Target, the intracellular proteinase inhibitor BsuPI domain-containing protein from a Thermoplasmata archaeon: MKIISVGEKDMVWHFGERVTLNVTVKSSTLLDNVTITIAGLKNKLNQMKLYKSTVIELAKGTDIISFSYSVPTCSPCNRLDPGVYYVNATISRNGEVLAEGSGTVKLVK

Starting nanobody, numbered sequentially along its chain: QVQLQESGGGLVQAGGSLRLSCAASGNIDSILLMGWYRQAPGKEREFVAGITSSGTLYADSVKGRFTISRDNAKNTVYLQMNSLKPEDTAVYYCAAQEEDSQAHYWGQGTQVTVSS

Here is the predicted structure of the unmutated complex.
Amino acid sequence: MKIISVGEKDMVWHFGERVTLNVTVKSSTLLDNVTITIAGLKNKLNQMKLYKSTVIELAKGTDIISFSYSVPTCSPCNRLDPGVYYVNATISRNGEVLAEGSGTVKLVK
Amino acid sequence: QVQLQESGGGLVQAGGSLRLSCAASGNIDSILLMGWYRQAPGKEREFVAGITSSGTLYADSVKGRFTISRDNAKNTVYLQMNSLKPEDTAVYYCAAQEEDSQAHYWGQGTQVTVSS
């Protein structure tokens, strides 16, 4: 079990934009009851402005898991400055971490 | 409730081409990803190709041979399969994934058979 990518290379999101985050995973077998958790956009108060979690079934080989997200509309109100941020993905099953991966996104006005 | 209907499967000789279609209907406004999976006899279902508003993704085994595309006006996704090989023989399933991904919706599948 691997996370191949979290988002695309050179990904840019605008404040207030509704976006799609694609996580590419690779499994050697079909797995059910798998939890994927996305966390990122940590502001200067150490708050994760992006947090999503869902239970999925992973196909053998390469699979894509997509998440929609509304980027915060007000940079000062969310203490979320323009810049580059990590977006992290974790795959777990029955409380055990199977894979972790990371990507970056540039937030712009 | 999303319904997916595949078409375009059939028998073809190695080196040949087929074009699969998948029409989506129902509550389709929340679909983020549409794609194709395949299952050969005795094997688990595997990802083949997918398309979102952000772009396309292909399994390594089909890169350069298969092309996925979408007609938004018809809510239809196509898989153009070129340079087909006997190992591409499988039932091909269309799949759709909604926002905040809970589970895939699946079509009934269409058989693709590539003879040598």

All structures and binding outcomes here are computed predictions, untested by experiment.

## Trial 1

Q: Binder L32 rests against target T20, S66, F67 and S68, binder L57 grazes target I64, and binder D100 forms a salt bridge with target K52. Does L32I/L57G/D100N improve, impair or maintain binding?

A: It is predicted to impair binding greatly, so the starting design remains the template. No reliable pose emerges. Losing the salt bridge may contribute, but the three replacements cannot be separated.

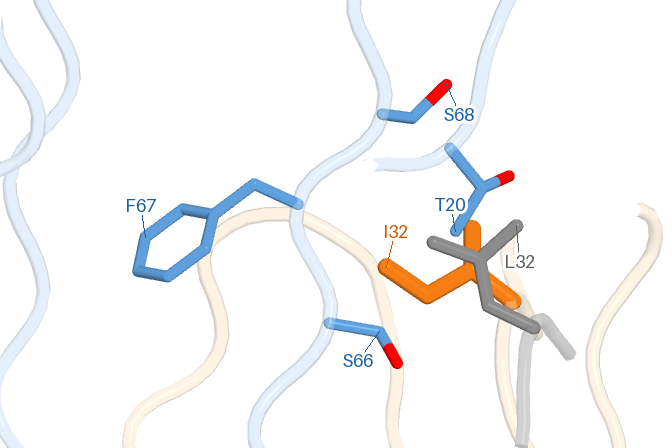
L32I beside target T20, S66, F67 and S68, with the old side chain gray, the new one orange and target residues blue. Here and below, any dashes link polar atoms that lie close in one sampled model; the text counts only contacts that most of the models share.

## Trial 2

Q: Binder S54, in CDR2, lightly brushes target T20. Would ordering S54D give me a better binder?

A: No, a worse one is predicted, with no dependable pose. Aspartate's added size or charge may suit this spot poorly, with the acidic target E8 nearby.

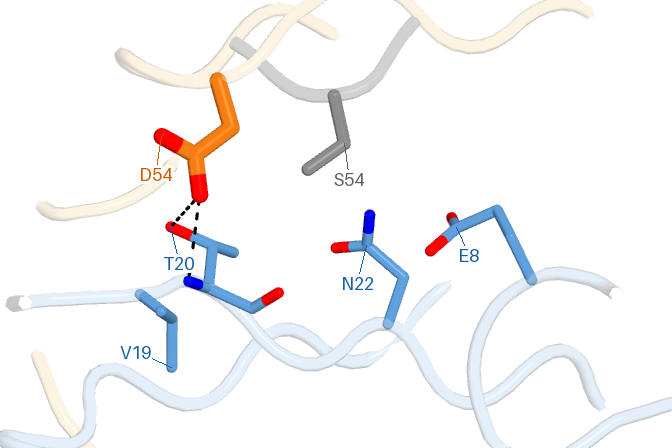
S54D with target E8, T20 and N22.

## Trial 3

Q: Binder L32 contacts target T20 and S66 to S68, binder L33 skims target I64 and S66, and binder D100 pairs with target K52. Does L32I/L33T/D100I compromise binding?

A: No, predicted binding roughly matches the template, which stays. I32 keeps only target S66 and F67, T33 hydrogen-bonds to target S66, and I100 has no lasting contact. Gains elsewhere, including a salt bridge from binder R45 to target E57, may offset the losses.

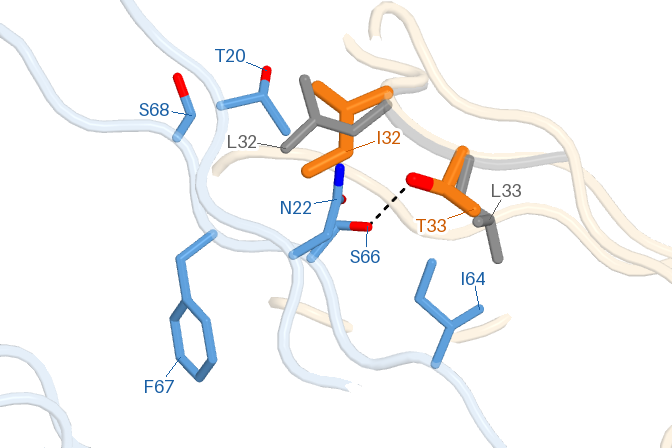
L32I/L33T with target T20, I64, S66 and F67.

## Trial 4

Q: Binder L33 only grazes target I64 and S66, as binder S53 does target T20 and binder L57 does target I64. Should L33F/S53G/L57A improve, impair or maintain binding?

A: Severe impairment is predicted, and the binder cannot be placed reliably. Even lightly touching residues may help shape the loops, though no single replacement can be blamed.

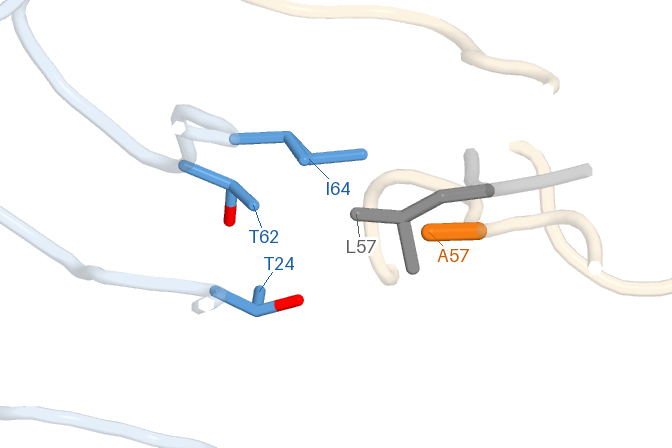
L57A with target T24, T62 and I64.

## Trial 5

Q: Binder Q97, in CDR3, hydrogen-bonds to the backbone of target I64 and S66 and leans on target I65 and S66. Would Q97I give me a better binder?

A: Yes, a better one is predicted, and it becomes the template. I97 lies against target I64 and S66, while binder D100 gains contact with target F67 and hydrogen bonds to the backbone of target S66 and S68. In this setting, isoleucine may help CDR3 settle along the target strand.

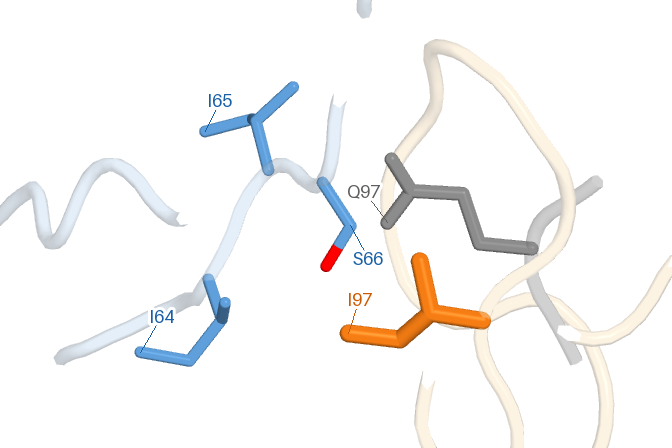
Q97I with target I64, I65 and S66.

## Trial 6

Q: Binder L32, in CDR1, sits against target T20, S66, F67 and S68. Does L32F compromise binding relative to the template?

A: Yes, predicted binding drops sharply, with no credible pose. A rigid aromatic ring is probably too bulky for the place leucine occupies.

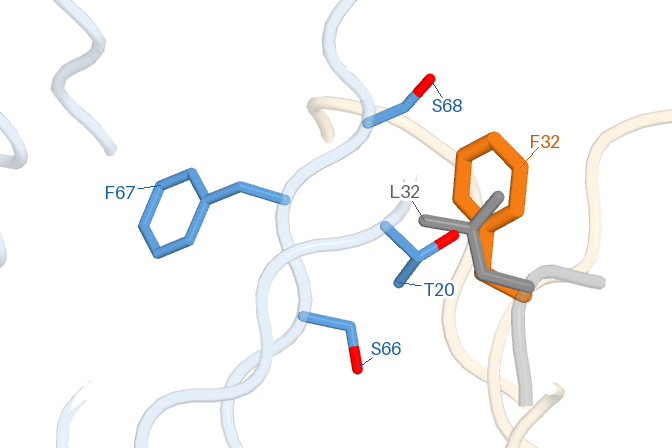
L32F with target T20, S66, F67 and S68.

## Trial 7

Q: Binder L32 covers that same patch, and binder S54 now hydrogen-bonds to the backbone of target T20. Does L32Y/S54N improve, impair or maintain binding?

A: It is expected to impair binding heavily, and the pose is uncertain. This fits a dislike of rings at binder position 32, although S54N may also contribute.

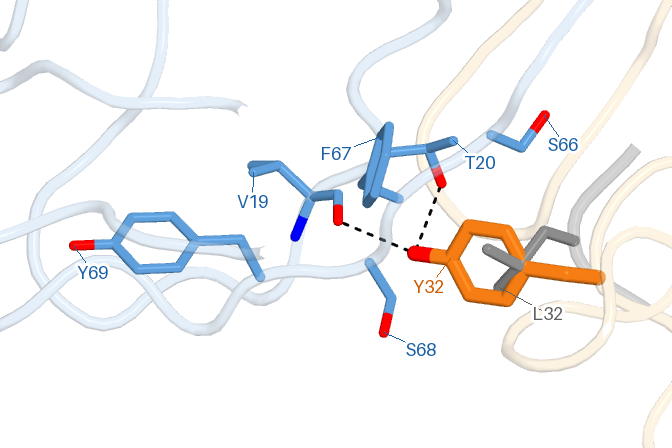
L32Y with target T20, S66, F67 and S68.

## Trial 8

Q: Binder S54 bonds to target T20, and binder L57 contacts target E8 and N22. Binder D100 engages target K52, T54 and S66 to S68. Would ordering S54A/L57P/D100A get me a better binder?

A: No, a far worse one is predicted, without a trustworthy pose. The alanines remove polar groups and proline restricts the backbone, and either effect could be responsible.

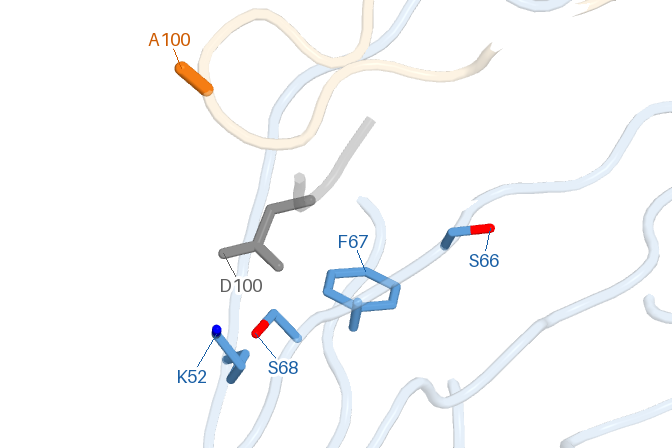
D100A overlaid on the template's pose, with target K52, S66, F67 and S68.

## Trial 9

Q: Binder E99, in CDR3, forms a salt bridge with target R18 and touches target S68. Does E99I compromise binding?

A: Yes, modelled binding suffers greatly, and no convincing pose remains. Isoleucine offers neither charge nor side-chain hydrogen bonds, which this polar site probably needs.

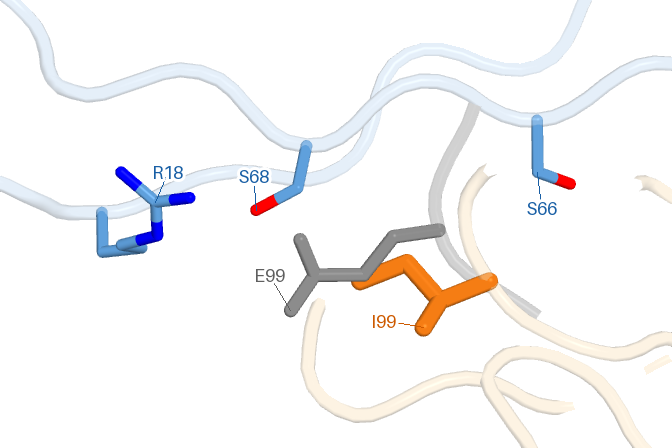
E99I with target R18, S66 and S68.

## Trial 10

Q: Binder Q102 rests on target I56 and hydrogen-bonds to target D63 and the backbone of target E57. Should Q102N improve, impair or maintain binding?

A: It is predicted to impair binding. N102 instead meets target I65 and the backbone of target S66. Binder H104 gains a bond to target D63, but binder D100 loses its bonds to target K52 and S66. The shorter amide seems to rearrange CDR3 at its neighbors' expense.

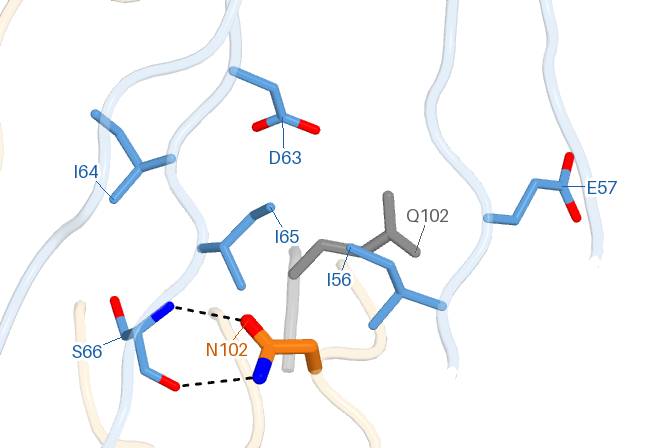
Q102N with target I56, E57, D63, I65 and S66.

## Trial 11

Q: Binder Q102 still reaches target I56, E57 and D63 in the template. Would Q102Y give me a better binder?

A: No, the prediction is much worse, with no well-defined pose. Tyrosine may be too large to fit among these target residues.

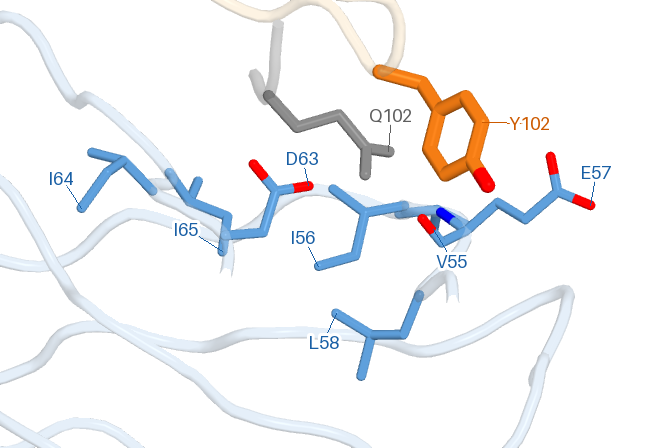
Q102Y overlaid on the template's pose, with target I56, E57 and D63.

## Trial 12

Q: Binder E98 just brushes target S66, with which binder S101 shares a backbone hydrogen bond. Does E98R/S101V compromise binding?

A: Yes, a large loss is predicted, leaving the pose unresolved. Either the charge reversal or the branched valine might distort CDR3.

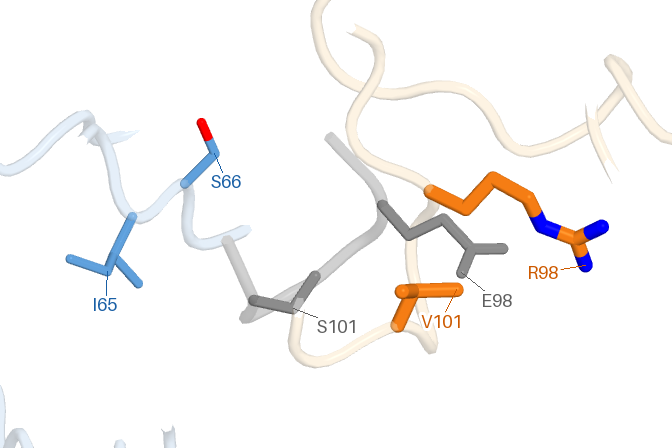
E98R/S101V overlaid on the template's pose, with target I65 and S66.

## Trial 13

Q: Binder L57 contacts target E8 and N22, binder I97 meets target I64 and S66, and binder Q102 reaches target I56, E57 and D63. Does L57F/I97Q/Q102D improve, impair or maintain binding?

A: It is expected to impair binding severely, and no reliable pose appears. Undoing Q97I may contribute, but this trial does not isolate it.

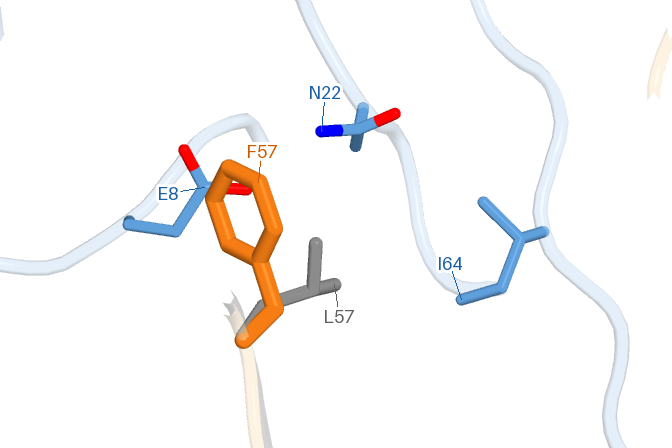
L57F overlaid on the template's pose, with target E8, N22 and I64.

## Trial 14

Q: Binder D100 pairs with target K52 and contacts target T54 and S66 to S68, while binder Q102 meets target I56, E57 and D63. Would ordering D100G/Q102D give me a better binder?

A: Yes, the model favors it, and it becomes the template. G100 keeps backbone bonds to target T54 and S66. D102 retains target I56 and E57, despite sharing the latter's charge. Binder E99 switches its salt bridge from target R18 to K52. Glycine's flexibility may permit this adjustment, though neither replacement is tested alone.

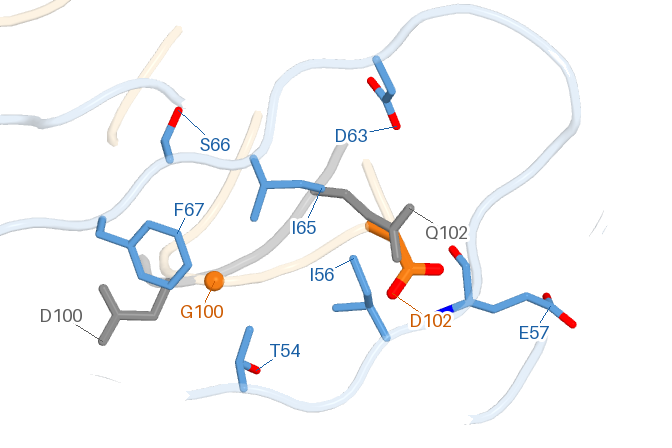
D100G/Q102D with target T54, I56, E57 and S66.

## Trial 15

Q: Binder I97 now leans only on target I64. Does I97Q compromise binding relative to the template?

A: Yes, predicted binding falls steeply, with no dependable pose. This version of CDR3 appears to rely on isoleucine's nonpolar contact or its influence on loop shape.

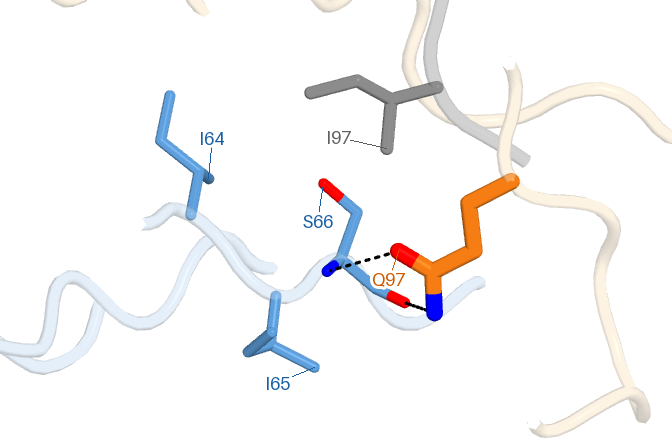
I97Q with target I64, I65 and S66.

## Trial 16

Q: Binder L57 touches target N22, binder A103 has no stable contact, and binder H104 hydrogen-bonds to target D63 and the backbone of target I64. Should L57F/A103G/H104R improve, impair or maintain binding?

A: It is predicted to improve binding, giving a new template with a shifted pose. F57 adds contact with target I64, and G103 pairs backbones with target V55. R104 forms a salt bridge with target D63 and bonds to the backbone of target E57 and I64. Together these gains may outweigh lost contacts, including binder I97's with target I64.

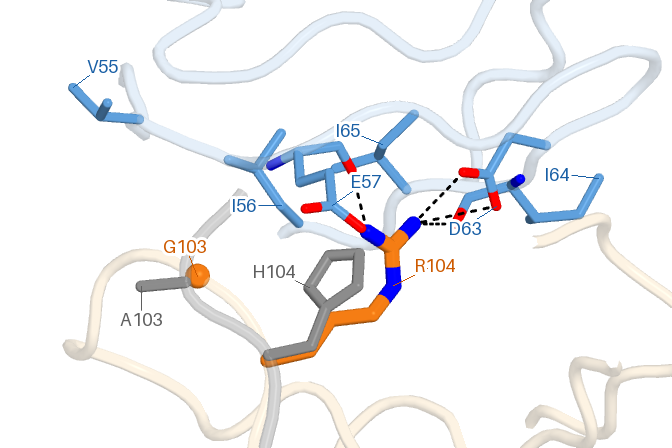
A103G/H104R with target V55, E57, D63 and I64, the old binder overlaid on the new pose.

## Trial 17

Q: Binder T52 hydrogen-bonds to target N22, and binder R104 engages target I56, E57, D63 and I64. Would T52N/R104M give me a better binder?

A: No, a far worse one is expected, with no clear pose. Methionine cannot reproduce arginine's salt bridge and hydrogen bonds, a plausible cause, though T52N may matter too.

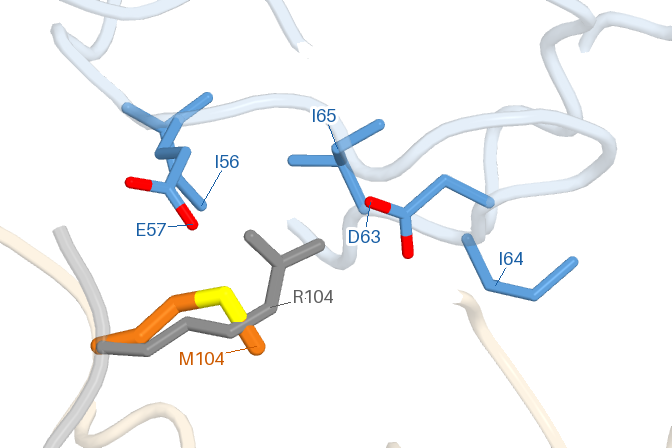
R104M overlaid on the template's pose, with target I56, E57, D63 and I64.

## Trial 18

Q: Binder L33 lies against target I64 and S66, and binder I97 now against target I56 and I65. Does L33V/I97Q compromise binding?

A: No, it is a predicted improvement, and both replacements are kept. Both new residues touch target S66, and Q97 hydrogen-bonds to its backbone. Binder E46 and F47 gain contacts with target K60. The shifted pose or the smaller valine may explain why glutamine now fits.

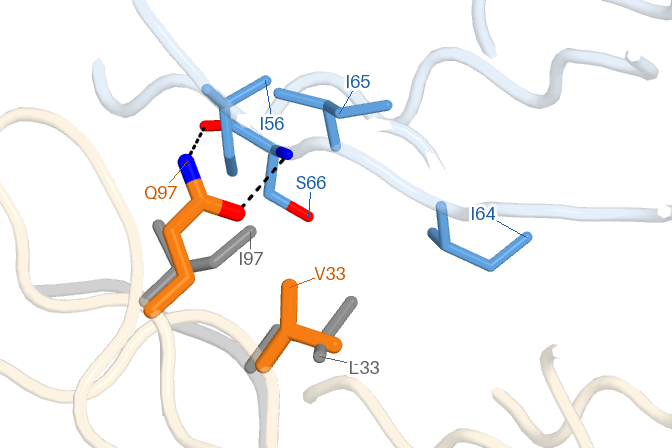
L33V/I97Q with target I56, I64, I65 and S66.

## What the predictions favor

The best design carries L33V/L57F/D100G/Q102D/A103G/H104R. Its interface is confidently modelled, and it is predicted to bind far better than the starting nanobody.

Final sequence: QVQLQESGGGLVQAGGSLRLSCAASGNIDSILVMGWYRQAPGKEREFVAGITSSGTFYADSVKGRFTISRDNAKNTVYLQMNSLKPEDTAVYYCAAQEEGSDGRYWGQGTQVTVSS

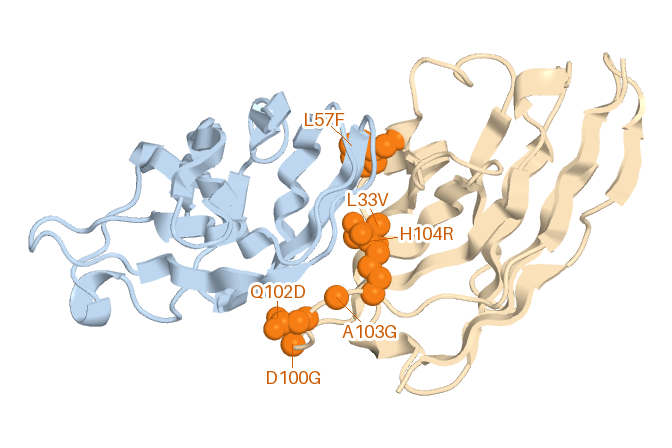
The final complex, with the target pale blue, the binder pale orange and side chains that differ from the start as orange spheres.

The predictions favor a binder that covers the target strand from T62 to S68. That means leucine at binder position 32, with valine at 33 and phenylalanine at 57 supported only in combinations. Binder framework residues Y37 and E44 to F47 extend the interface, while the small hydroxyl side chains of binder T52 and S54 bond to target N22.

In CDR3, they favor an acid at 99 facing target R18 or K52, and arginine at 104 facing target D63. Glycines at 100 and 103 and aspartate at 102 fare well in combination. Position 97 depends on context, suiting isoleucine in the earlier templates and glutamine alongside V33 after the pose shifts.

They disfavor aromatic rings at binder position 32, aspartate at 54, asparagine or tyrosine at 102, and nonpolar replacements for the charge at 99 and probably 104.